# Side-chain swaps in a minibinder against a cyanovirin-N domain protein

The target is a cyanovirin-N domain-containing protein from Hypocreales.

Target sequence: MKRTTVLIVLIQGALAQIISTCKDFSFDAVTEVLSAECVPSNMVGYVTTALNLNDCFAYTGGQILARTNGNYGQSCEGCHLYIAPDPVYGYPKDTYWMNCTCRGQSAEVAVSLEDTAGSQWVTNQNGHLVC

Starting binder: MKVSREDFIRVLRELGEGADKEEVLRRLGIDLSKVENAAFDKQESRYILIVKYEGRIFMFHAPKSEVEQ

Co-folded model of the target and the binder:
């Protein structure tokens, strides 16, 4: 029997993480749009892609968390991206963090764009940033 | 959490290049019994401390140029 399905799944799985498959990240803190160049599934070149992170995160209970169309930008400002280890899901593995000043908090609040605990949130799907 | 970025810079200046995560957290006055997870990253151009404290994730950051004057 052919093993084509197993090979296709392995290749696609290896390209899903944004930290390893995307480059030239740019973030607009006014519009909340993340831009990057990401490797498509066929492994040829890079695709220019953008994602409005308001479609991906909410602010509730003093924390930024994964939520479709959560509109965190209504409650948070001054957001910046940093690469740093993920102490919650993947230490010492680096991930992208979004760090913001948010309503009701004096310290800056952070969230990993990716979750490595067996489920990924912001990912690269065939060259496109999605959540 | 009442810890400021200025507190982070002050503590880094006091502890110097050999500081580790627990020393930084203690000197900041963060109650370690309420810390669920933390990472302290000494990068080429900056220090980053990420703390999960009582279910919320906070980040402290400072350029090395502000710390190592």
């Amino acid at each position: 029997m052919k093993r084509t399905t197993v090979l296709i799944v392995l290749i696609q799985g290896a390209l899903a993480q944004i930290i390893s498959t995307c480059k030239d990240f740019s973030f607009d803190a006014v519009t909340e749009v993340l831009s990057a160049e990401c490797v498509p599934s066929n492994m040829v070149g890079y695709v220019t892609t953008a994602l409005n992170l308001n479609d991906c995160f909410a602010y509730t209970g003093g924390q930024i968390l994964a939520r479709t169309n959560g509109n965190y930008g209504q409650s948070c400002e001054g957001c910046h991206l940093y690469i740093a280890p993920d102490p919650v899901y993947g230490y010492p593995k680096d991930t992208y963090w979004m760090n913001c000043t948010c309503r009701g908090q004096s310290a800056e609040v952070a969230v990993s764009l990716e979750d490595t605990a067996g489920s990924q949130w912001v990912t690269n799907q065939n060259g496109h940033l999605v959540c | 959490m009442k810890v400021s970025r200025e507190d982070f810079i002050r503590v880094l200046r006091e502890l110097g290049e050999g500081a580790d995560k627990e020393e930084v957290l203690r000197r900041l006055g963060i109650d370690l019994s309420k810390v669920e997870n933390a990472a302290f990253d000494k990068q080429e151009s900056r220090y980053i401390l990420i703390v999960k404290y009582e279910g919320r994730i906070f980040m402290f950051h400072a350029p090395k140029s502000e710390v190592e004057q």

All structures here are computed rather than measured, and every statement about binding is a prediction drawn from a modeled interface.

## Gln43→Arg and Met59→Arg

This candidate is expected to be a much weaker binder than the starting design, and it cannot be placed reliably on the target. The binder's Gln43, in a loop, hydrogen-bonds to the backbone of the target's Ile83. Met59, on the binder's third strand, lies against the target's Tyr82, Trp97, Asn99 and Ala110. Burying arginine's charge in that largely nonpolar patch is probably costly, though either swap could be responsible.

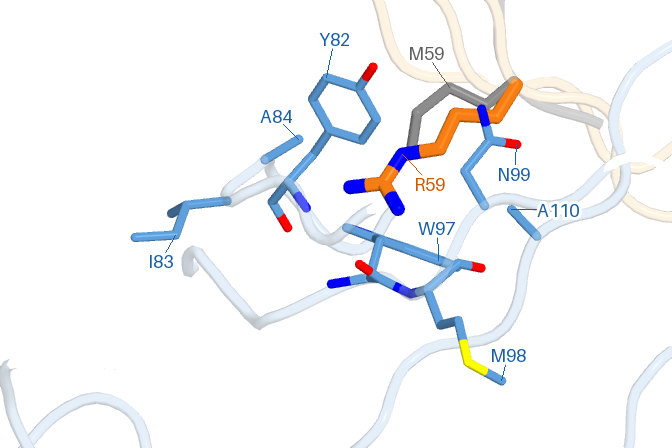
Met59→Arg overlaid on the earlier pose near Tyr82, Trp97 and Asn99, with the old side chain gray, the new one orange and target residues blue. Only one of the repeated predictions is pictured each time, with dashes for its possible hydrogen bonds; only those that persist from model to model count as bonds in the text.

## Val3→Gln, Gln43→Asn, Gly55→Asn and Phe58→Met

Predicted affinity is far lower, with no dependable pose. The binder's loop residues Val3 and Gly55 only graze the target, so the other swaps are likelier causes. Asparagine at 43 may be too short to reach the target's Ile83, and methionine replaces the flat third-strand ring that covers the target's Ala107 and Val109.

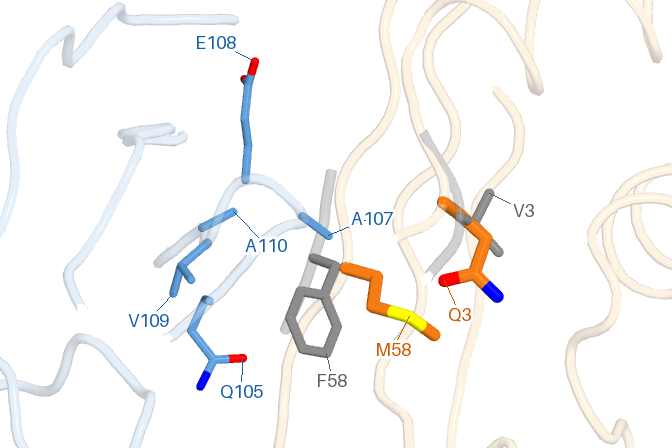
Phe58→Met and Val3→Gln overlaid on the earlier pose near the target's Ala107 and Val109.

## Arg46→Leu and Gly55→His

The pair is expected to bind much more weakly, and its position is uncertain. Arg46, on the binder's second strand, rests against the target's Tyr82, and leucine lacks its reach and charge. Glycine also permits backbone angles that histidine resists, so the loop at 55 may be strained.

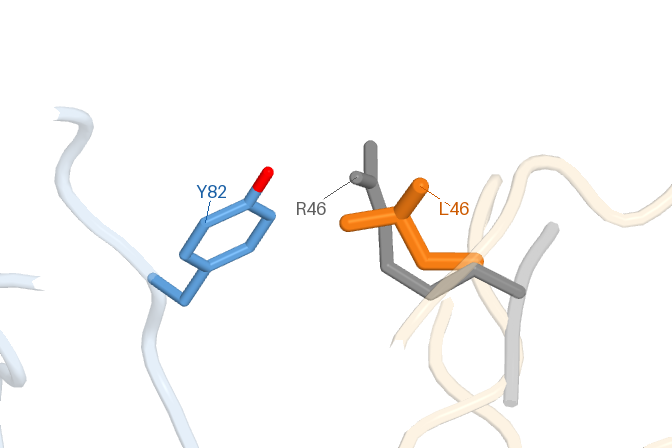
Arg46→Leu overlaid on the earlier pose beside the target's Tyr82.

## Met1→Tyr and Ile48→Leu

Predicted affinity drops sharply, and no reliable pose emerges. The binder's Met1 hydrogen-bonds to the target's Ser106 through its backbone, which tyrosine could also do. Ile48, on the second strand, touches the target's Tyr82 and Ala84. Leucine branches farther from the backbone and suits strands less well, but the contacts do not explain so large a loss.

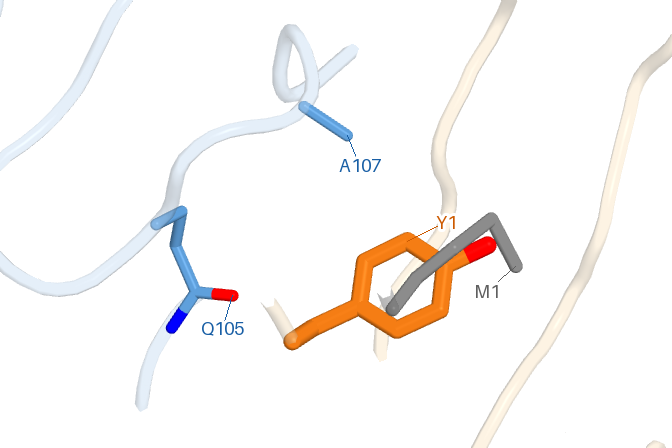
Met1→Tyr near the target's Gln105 and Ala107.

## Met1→Gln and Asn37→Asp

A much weaker binder is expected, without a settled placement. Asn37, on the binder's first strand, touches the target's Pro87 and Val88 and hydrogen-bonds to the Pro87 backbone. Aspartate cannot donate that bond and brings charge to a nonpolar loop. The terminal swap at Met1 may contribute too.

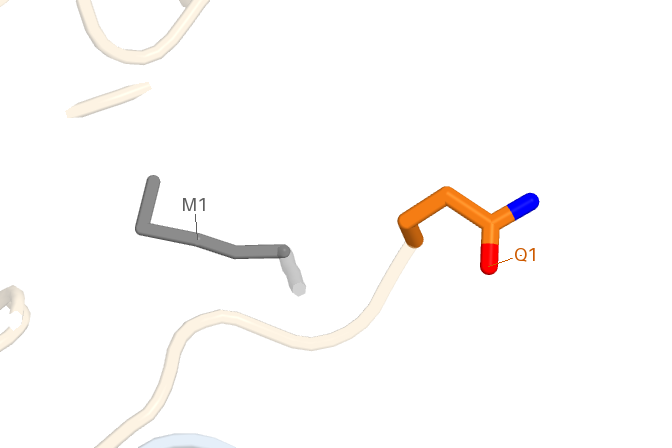
Met1→Gln overlaid on the earlier pose, with no target residue close enough to draw.

## Lys52→Met and Phe58→Ala

Here predicted affinity is far lower, and the pose is unresolved. The binder's second-strand Lys52 leans on the target's Val88, a contact methionine could plausibly keep. Alanine at 58 is the stronger suspect, since it removes the ring covering the target's Ala107 and Val109.

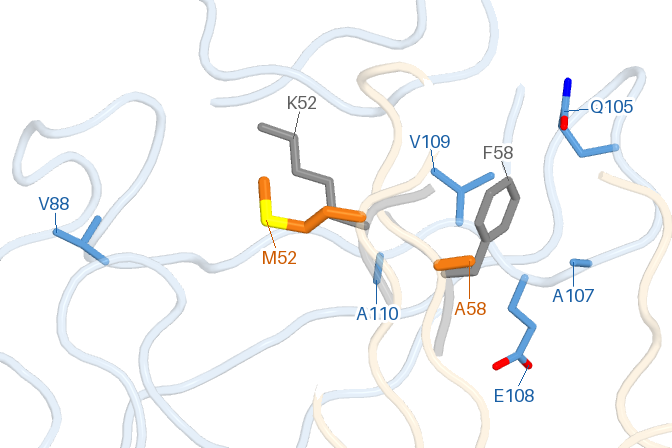
Phe58→Ala and Lys52→Met with the target's Val88, Ala107 and Val109.

## Asn37→Ser, Gln43→Asn, Phe58→Tyr and Met59→Tyr

This combination is expected to bind far more weakly and has no trustworthy pose. It shortens the binder's hydrogen-bonding side chains at 37 and 43 while enlarging neighboring third-strand residues. A rigid tyrosine may not fit where Met59 bends between the target's Tyr82 and Trp97.

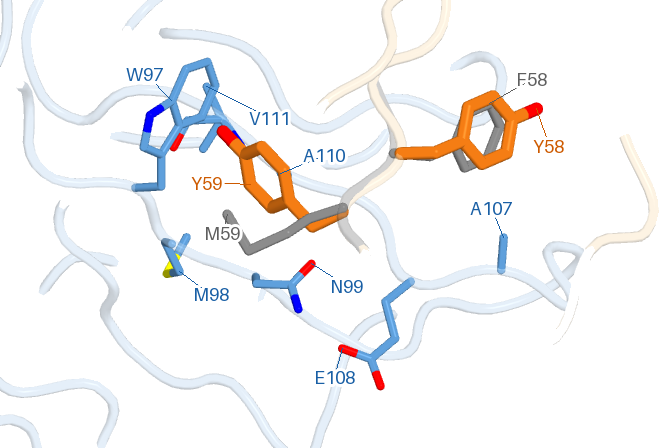
Met59→Tyr and Phe58→Tyr overlaid on the earlier pose near the target's Trp97, Asn99 and Ala107.

## Arg46→Lys, Ile50→His, Ile57→Glu and Phe58→Tyr

Predicted affinity falls steeply, leaving the placement in doubt. The binder's Ile50 touches the target's Pro87 and Trp97, while Ile57, on the adjacent strand, touches Trp97 and Ala110. Polar histidine and charged glutamate probably suit this greasy surface poorly. The milder swaps at 46 and 58 cannot be judged separately.

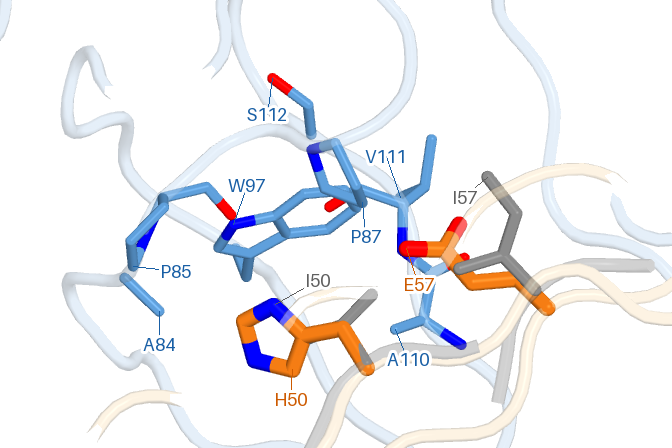
Ile57→Glu and Ile50→His overlaid on the earlier pose near the target's Pro87, Trp97 and Ala110.

## Asp41→Asn, Ile48→Gln, Arg56→Tyr and Met59→Ile

The candidate is expected to be much weaker, with no clear pose. Neutralizing the binder's Asp41 should ease repulsion from the target's Asp94, but any benefit is hidden. Glutamine at 48 puts an amide against the target's Tyr82 and Ala84, tyrosine at 56 brings a ring toward Gly62 and Gln63, and isoleucine's early branch may crowd position 59.

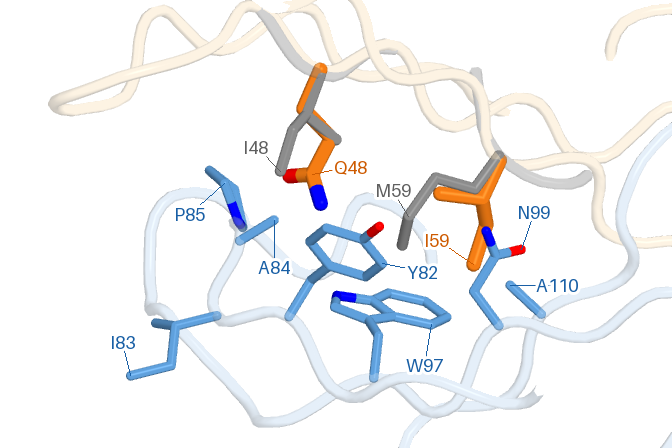
Met59→Ile and Ile48→Gln overlaid on the earlier pose near the target's Tyr82, Ala84 and Trp97.

## Glu36→Asp and Ile57→Phe

Predicted affinity is higher than for the starting design, so this candidate becomes the running best. Phe57 keeps isoleucine's contacts with the target's Trp97 and Ala110, including the backbone hydrogen bond to Ala110, and also reaches Pro87 and Val88. Binder position 36 has no lasting contact either way, so the ring bridging these nonpolar surfaces is the likelier cause. The gain comes despite the binder's Asn37 losing its hydrogen bond and Lys52 leaving the target's Val88.

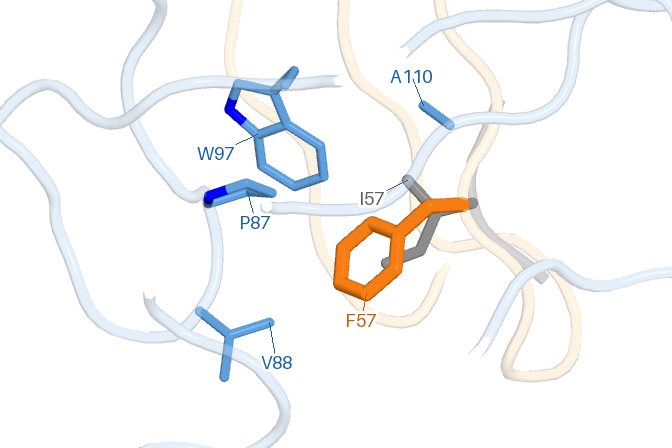
Ile57→Phe among the target's Pro87, Val88, Trp97 and Ala110.

## Ala39→Gly, Asp41→Asn, Ile50→Met and Phe58→Ile

Against the new running best, predicted affinity is far lower and the pose uncertain. Glycine removes the methyl touching the target's Pro87 and may loosen the binder's first strand. The swaps at 50 and 58 stay hydrophobic but change shape, which may spoil the fit against the target's Trp97 and Val109. Any benefit from Asn41 is again masked.

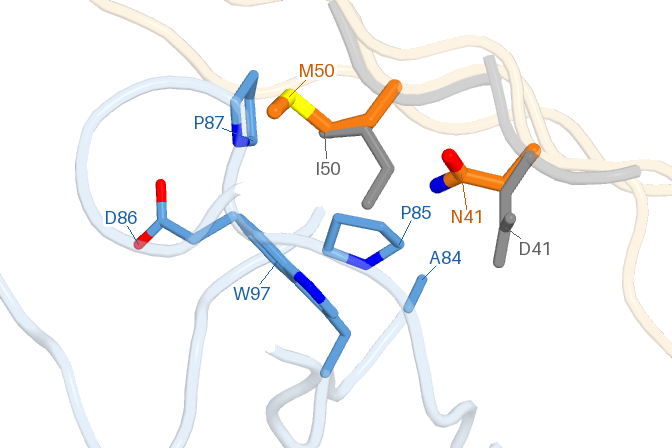
Ile50→Met and Asp41→Asn overlaid on the earlier pose near the target's Pro85, Pro87 and Trp97.

## Gly18→Ser and Met59→Leu

Predicted affinity is essentially unchanged, and the running best stays. Binder position 18 is in a loop with no steady target contact. Leu59 still touches the target's Tyr82, Trp97 and Asn99, but gives up Ala110 and the backbone bond to Glu108. It gains a backbone bond to Asn99, while the binder's Ile50 reaches the target's Ala84, so gains and losses may cancel.

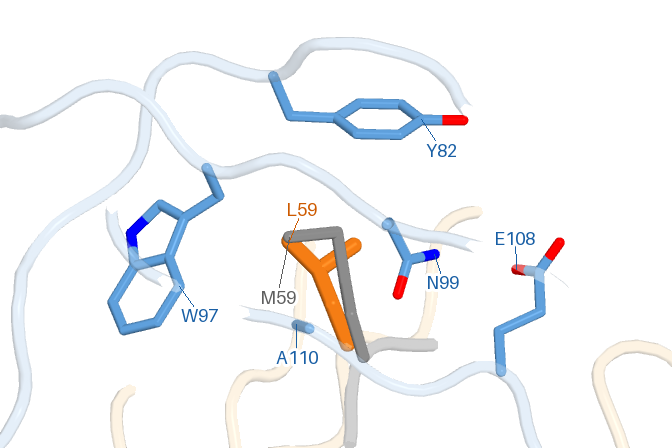
Met59→Leu beside the target's Tyr82, Trp97 and Asn99.

## Gly18→Ser and Arg56→Ala

This pair is expected to be a stronger binder, and both swaps carry forward. Ala56, on the binder's third strand, keeps arginine's contact with the target's Gln63 but loses Gly62, and the binder's Phe58 now reaches the target's Gln105. Removing a long side chain may let the strand settle closer. Ser18 still makes no steady contact and featured in the unchanged result above, which points toward Ala56 without proving it.

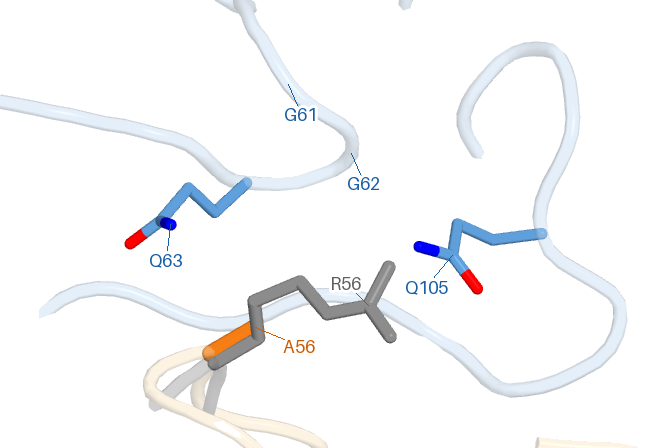
Arg56→Ala near the target's Gly62, Gln63 and Gln105.

## Ala39→Ile and Phe60→Leu

Predicted affinity is much lower. The binder's Ile39 keeps the target's Pro87 and trades Tyr91 for Pro85, while its neighbor Asn37 loses the target's Val88. On the third strand, Leu60 no longer holds the contact that phenylalanine makes with the target's Ala107. Losing that ring may be the main cost, though isoleucine could also be too bulky.

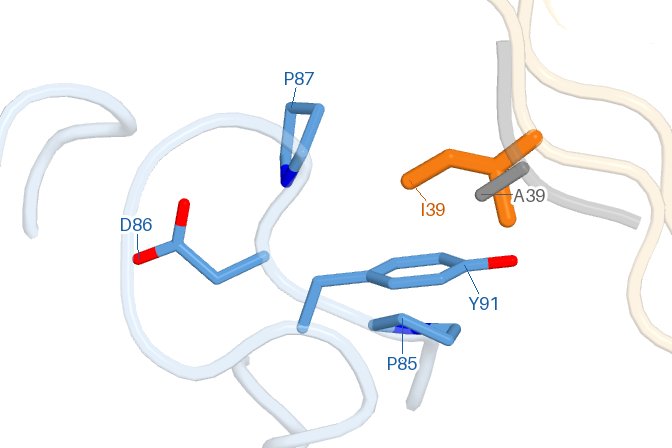
Ala39→Ile near the target's Pro85, Pro87 and Tyr91.

## Ile50→Phe and Gly55→Arg

A far weaker binder is expected. Phe50 adds the target's Ala84 to its contacts with Pro87 and Trp97, and the binder's Met1 and Arg46 gain hydrogen bonds. However, the binder's Asn37, Ala39 and Asp41 lose their hold on the target's Pro87 and Pro85, suggesting that the ring props the first strand away. Arg55, like glycine, only skims the target's Gln63.

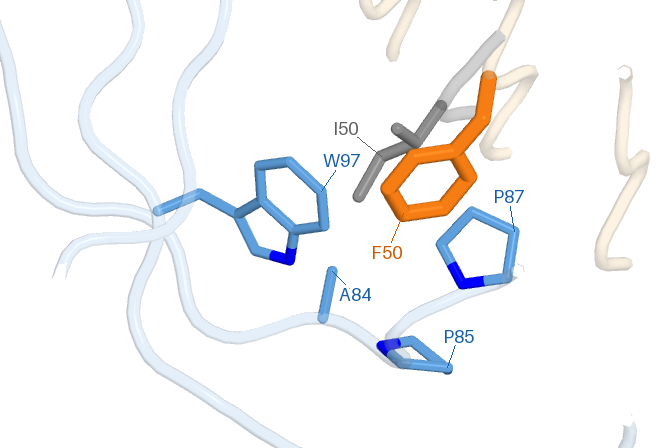
Ile50→Phe among the target's Ala84, Pro85, Pro87 and Trp97.

## Ser4→Thr, Asn37→Ala, Ala39→Val and Met59→Leu

Predicted affinity rises, and all these swaps enter the running best. Val39 spans the target's Pro85 and Pro87, giving up Tyr91, while Ala37 keeps Pro87 but loses Val88. Leu59 loses Ala110 and now makes backbone bonds to both Asn99 and Glu108. Thr4 brushes the target's Ser106, and the binder's Met1 and Val3 gain backbone bonds to Ser106 and Ala107.

No swap can take sole credit. Val39 touches the same prolines as Ile39 did, so those contacts alone cannot explain the gain.

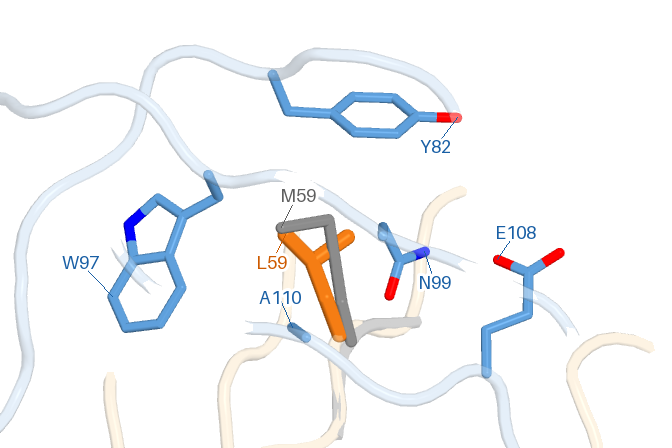
Met59→Leu with the target's Tyr82, Trp97, Asn99 and Glu108.

## Ala38→Phe and Ile50→Phe

This candidate is expected to bind much more weakly. On the binder's first strand, Phe38 grazes the target's Pro87 just as alanine does. Phe50 adds the target's Ala84 and Ala110, but the binder's Val39 and Asp41 lose the target's Pro85. Seeing this pattern with a different partner swap strengthens the inference that a ring at 50 displaces the first strand.

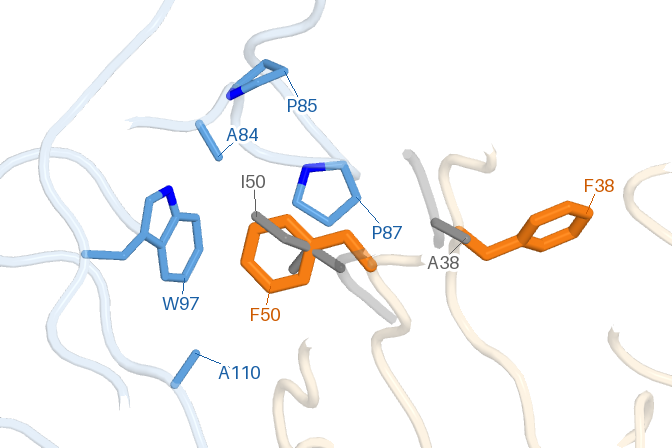
Ile50→Phe and Ala38→Phe near the target's Pro85, Pro87 and Trp97.

## Asp41→Phe and Phe57→Met

Predicted affinity is lower, and neither swap is kept. Phe41 still touches the target's Pro85 and removes the like-charge pairing with Asp94. Met57, however, covers only Trp97 and Ala110, as isoleucine did, abandoning Pro87 and Val88. The binder's Ala37, Val39 and Gln43 also lose contacts, while Arg46 gains hydrogen bonds. The result fits the idea that the ring at 57 matters, although Phe41 may share the blame.

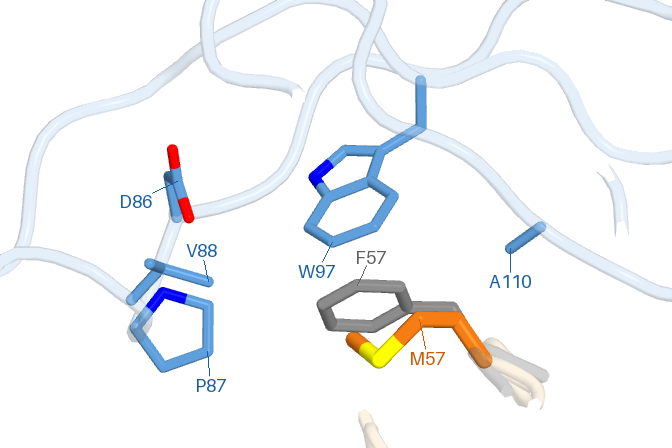
Phe57→Met near the target's Pro87, Val88, Trp97 and Ala110.

## The best design and what this target wants

The best design carries Ser4→Thr, Gly18→Ser, Glu36→Asp, Asn37→Ala, Ala39→Val, Arg56→Ala, Ile57→Phe and Met59→Leu. Its interface is modeled with confidence, and its predicted affinity is far higher than the starting design's.

Final binder: MKVTREDFIRVLRELGESADKEEVLRRLGIDLSKVDAAVFDKQESRYILIVKYEGAFFLFHAPKSEVEQ

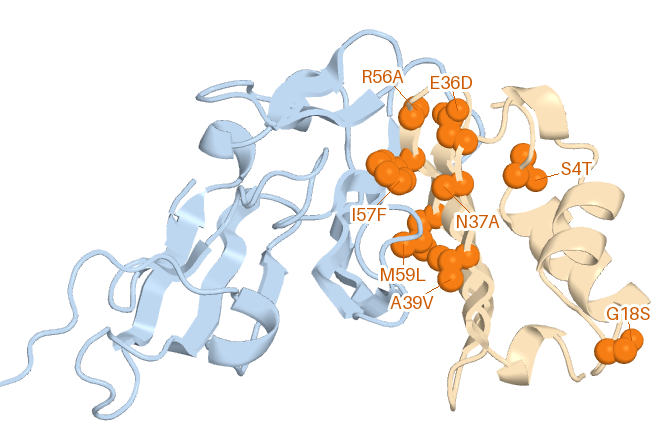
The final complex, with the target pale blue, the binder pale orange and side chains that differ from the start as orange spheres.

The predictions favor a binder whose third strand pairs with the target's backbone at Glu108 and Ala110, with its N-terminus bonded along Gln105 to Ala107. On that binder strand, they favor a small residue at 56, phenylalanine at 57 to bridge the target's Pro87, Val88 and Trp97, and leucine or methionine at 59. The binder's Phe58 and Phe60 stay over the target's Ala107, and its His61, never varied, hydrogen-bonds to the target's Tyr82 and Glu108.

Elsewhere on the binder, the favored design has compact nonpolar residues at 37 and 39 against the target's prolines, isoleucines at 48 and 50, Gln43 bonded to the target's Ile83, and Arg46 against its Tyr82. The binder's Asp41 remains near the target's Asp94, since no candidate removing that charge comes out ahead.

The predictions discourage charged or polar side chains around the target's Trp97, a ring at binder position 50, and removal of the rings at 57, 58 and 60. Because swaps always came in groups, these preferences remain inferences, best supported at positions 50 and 57.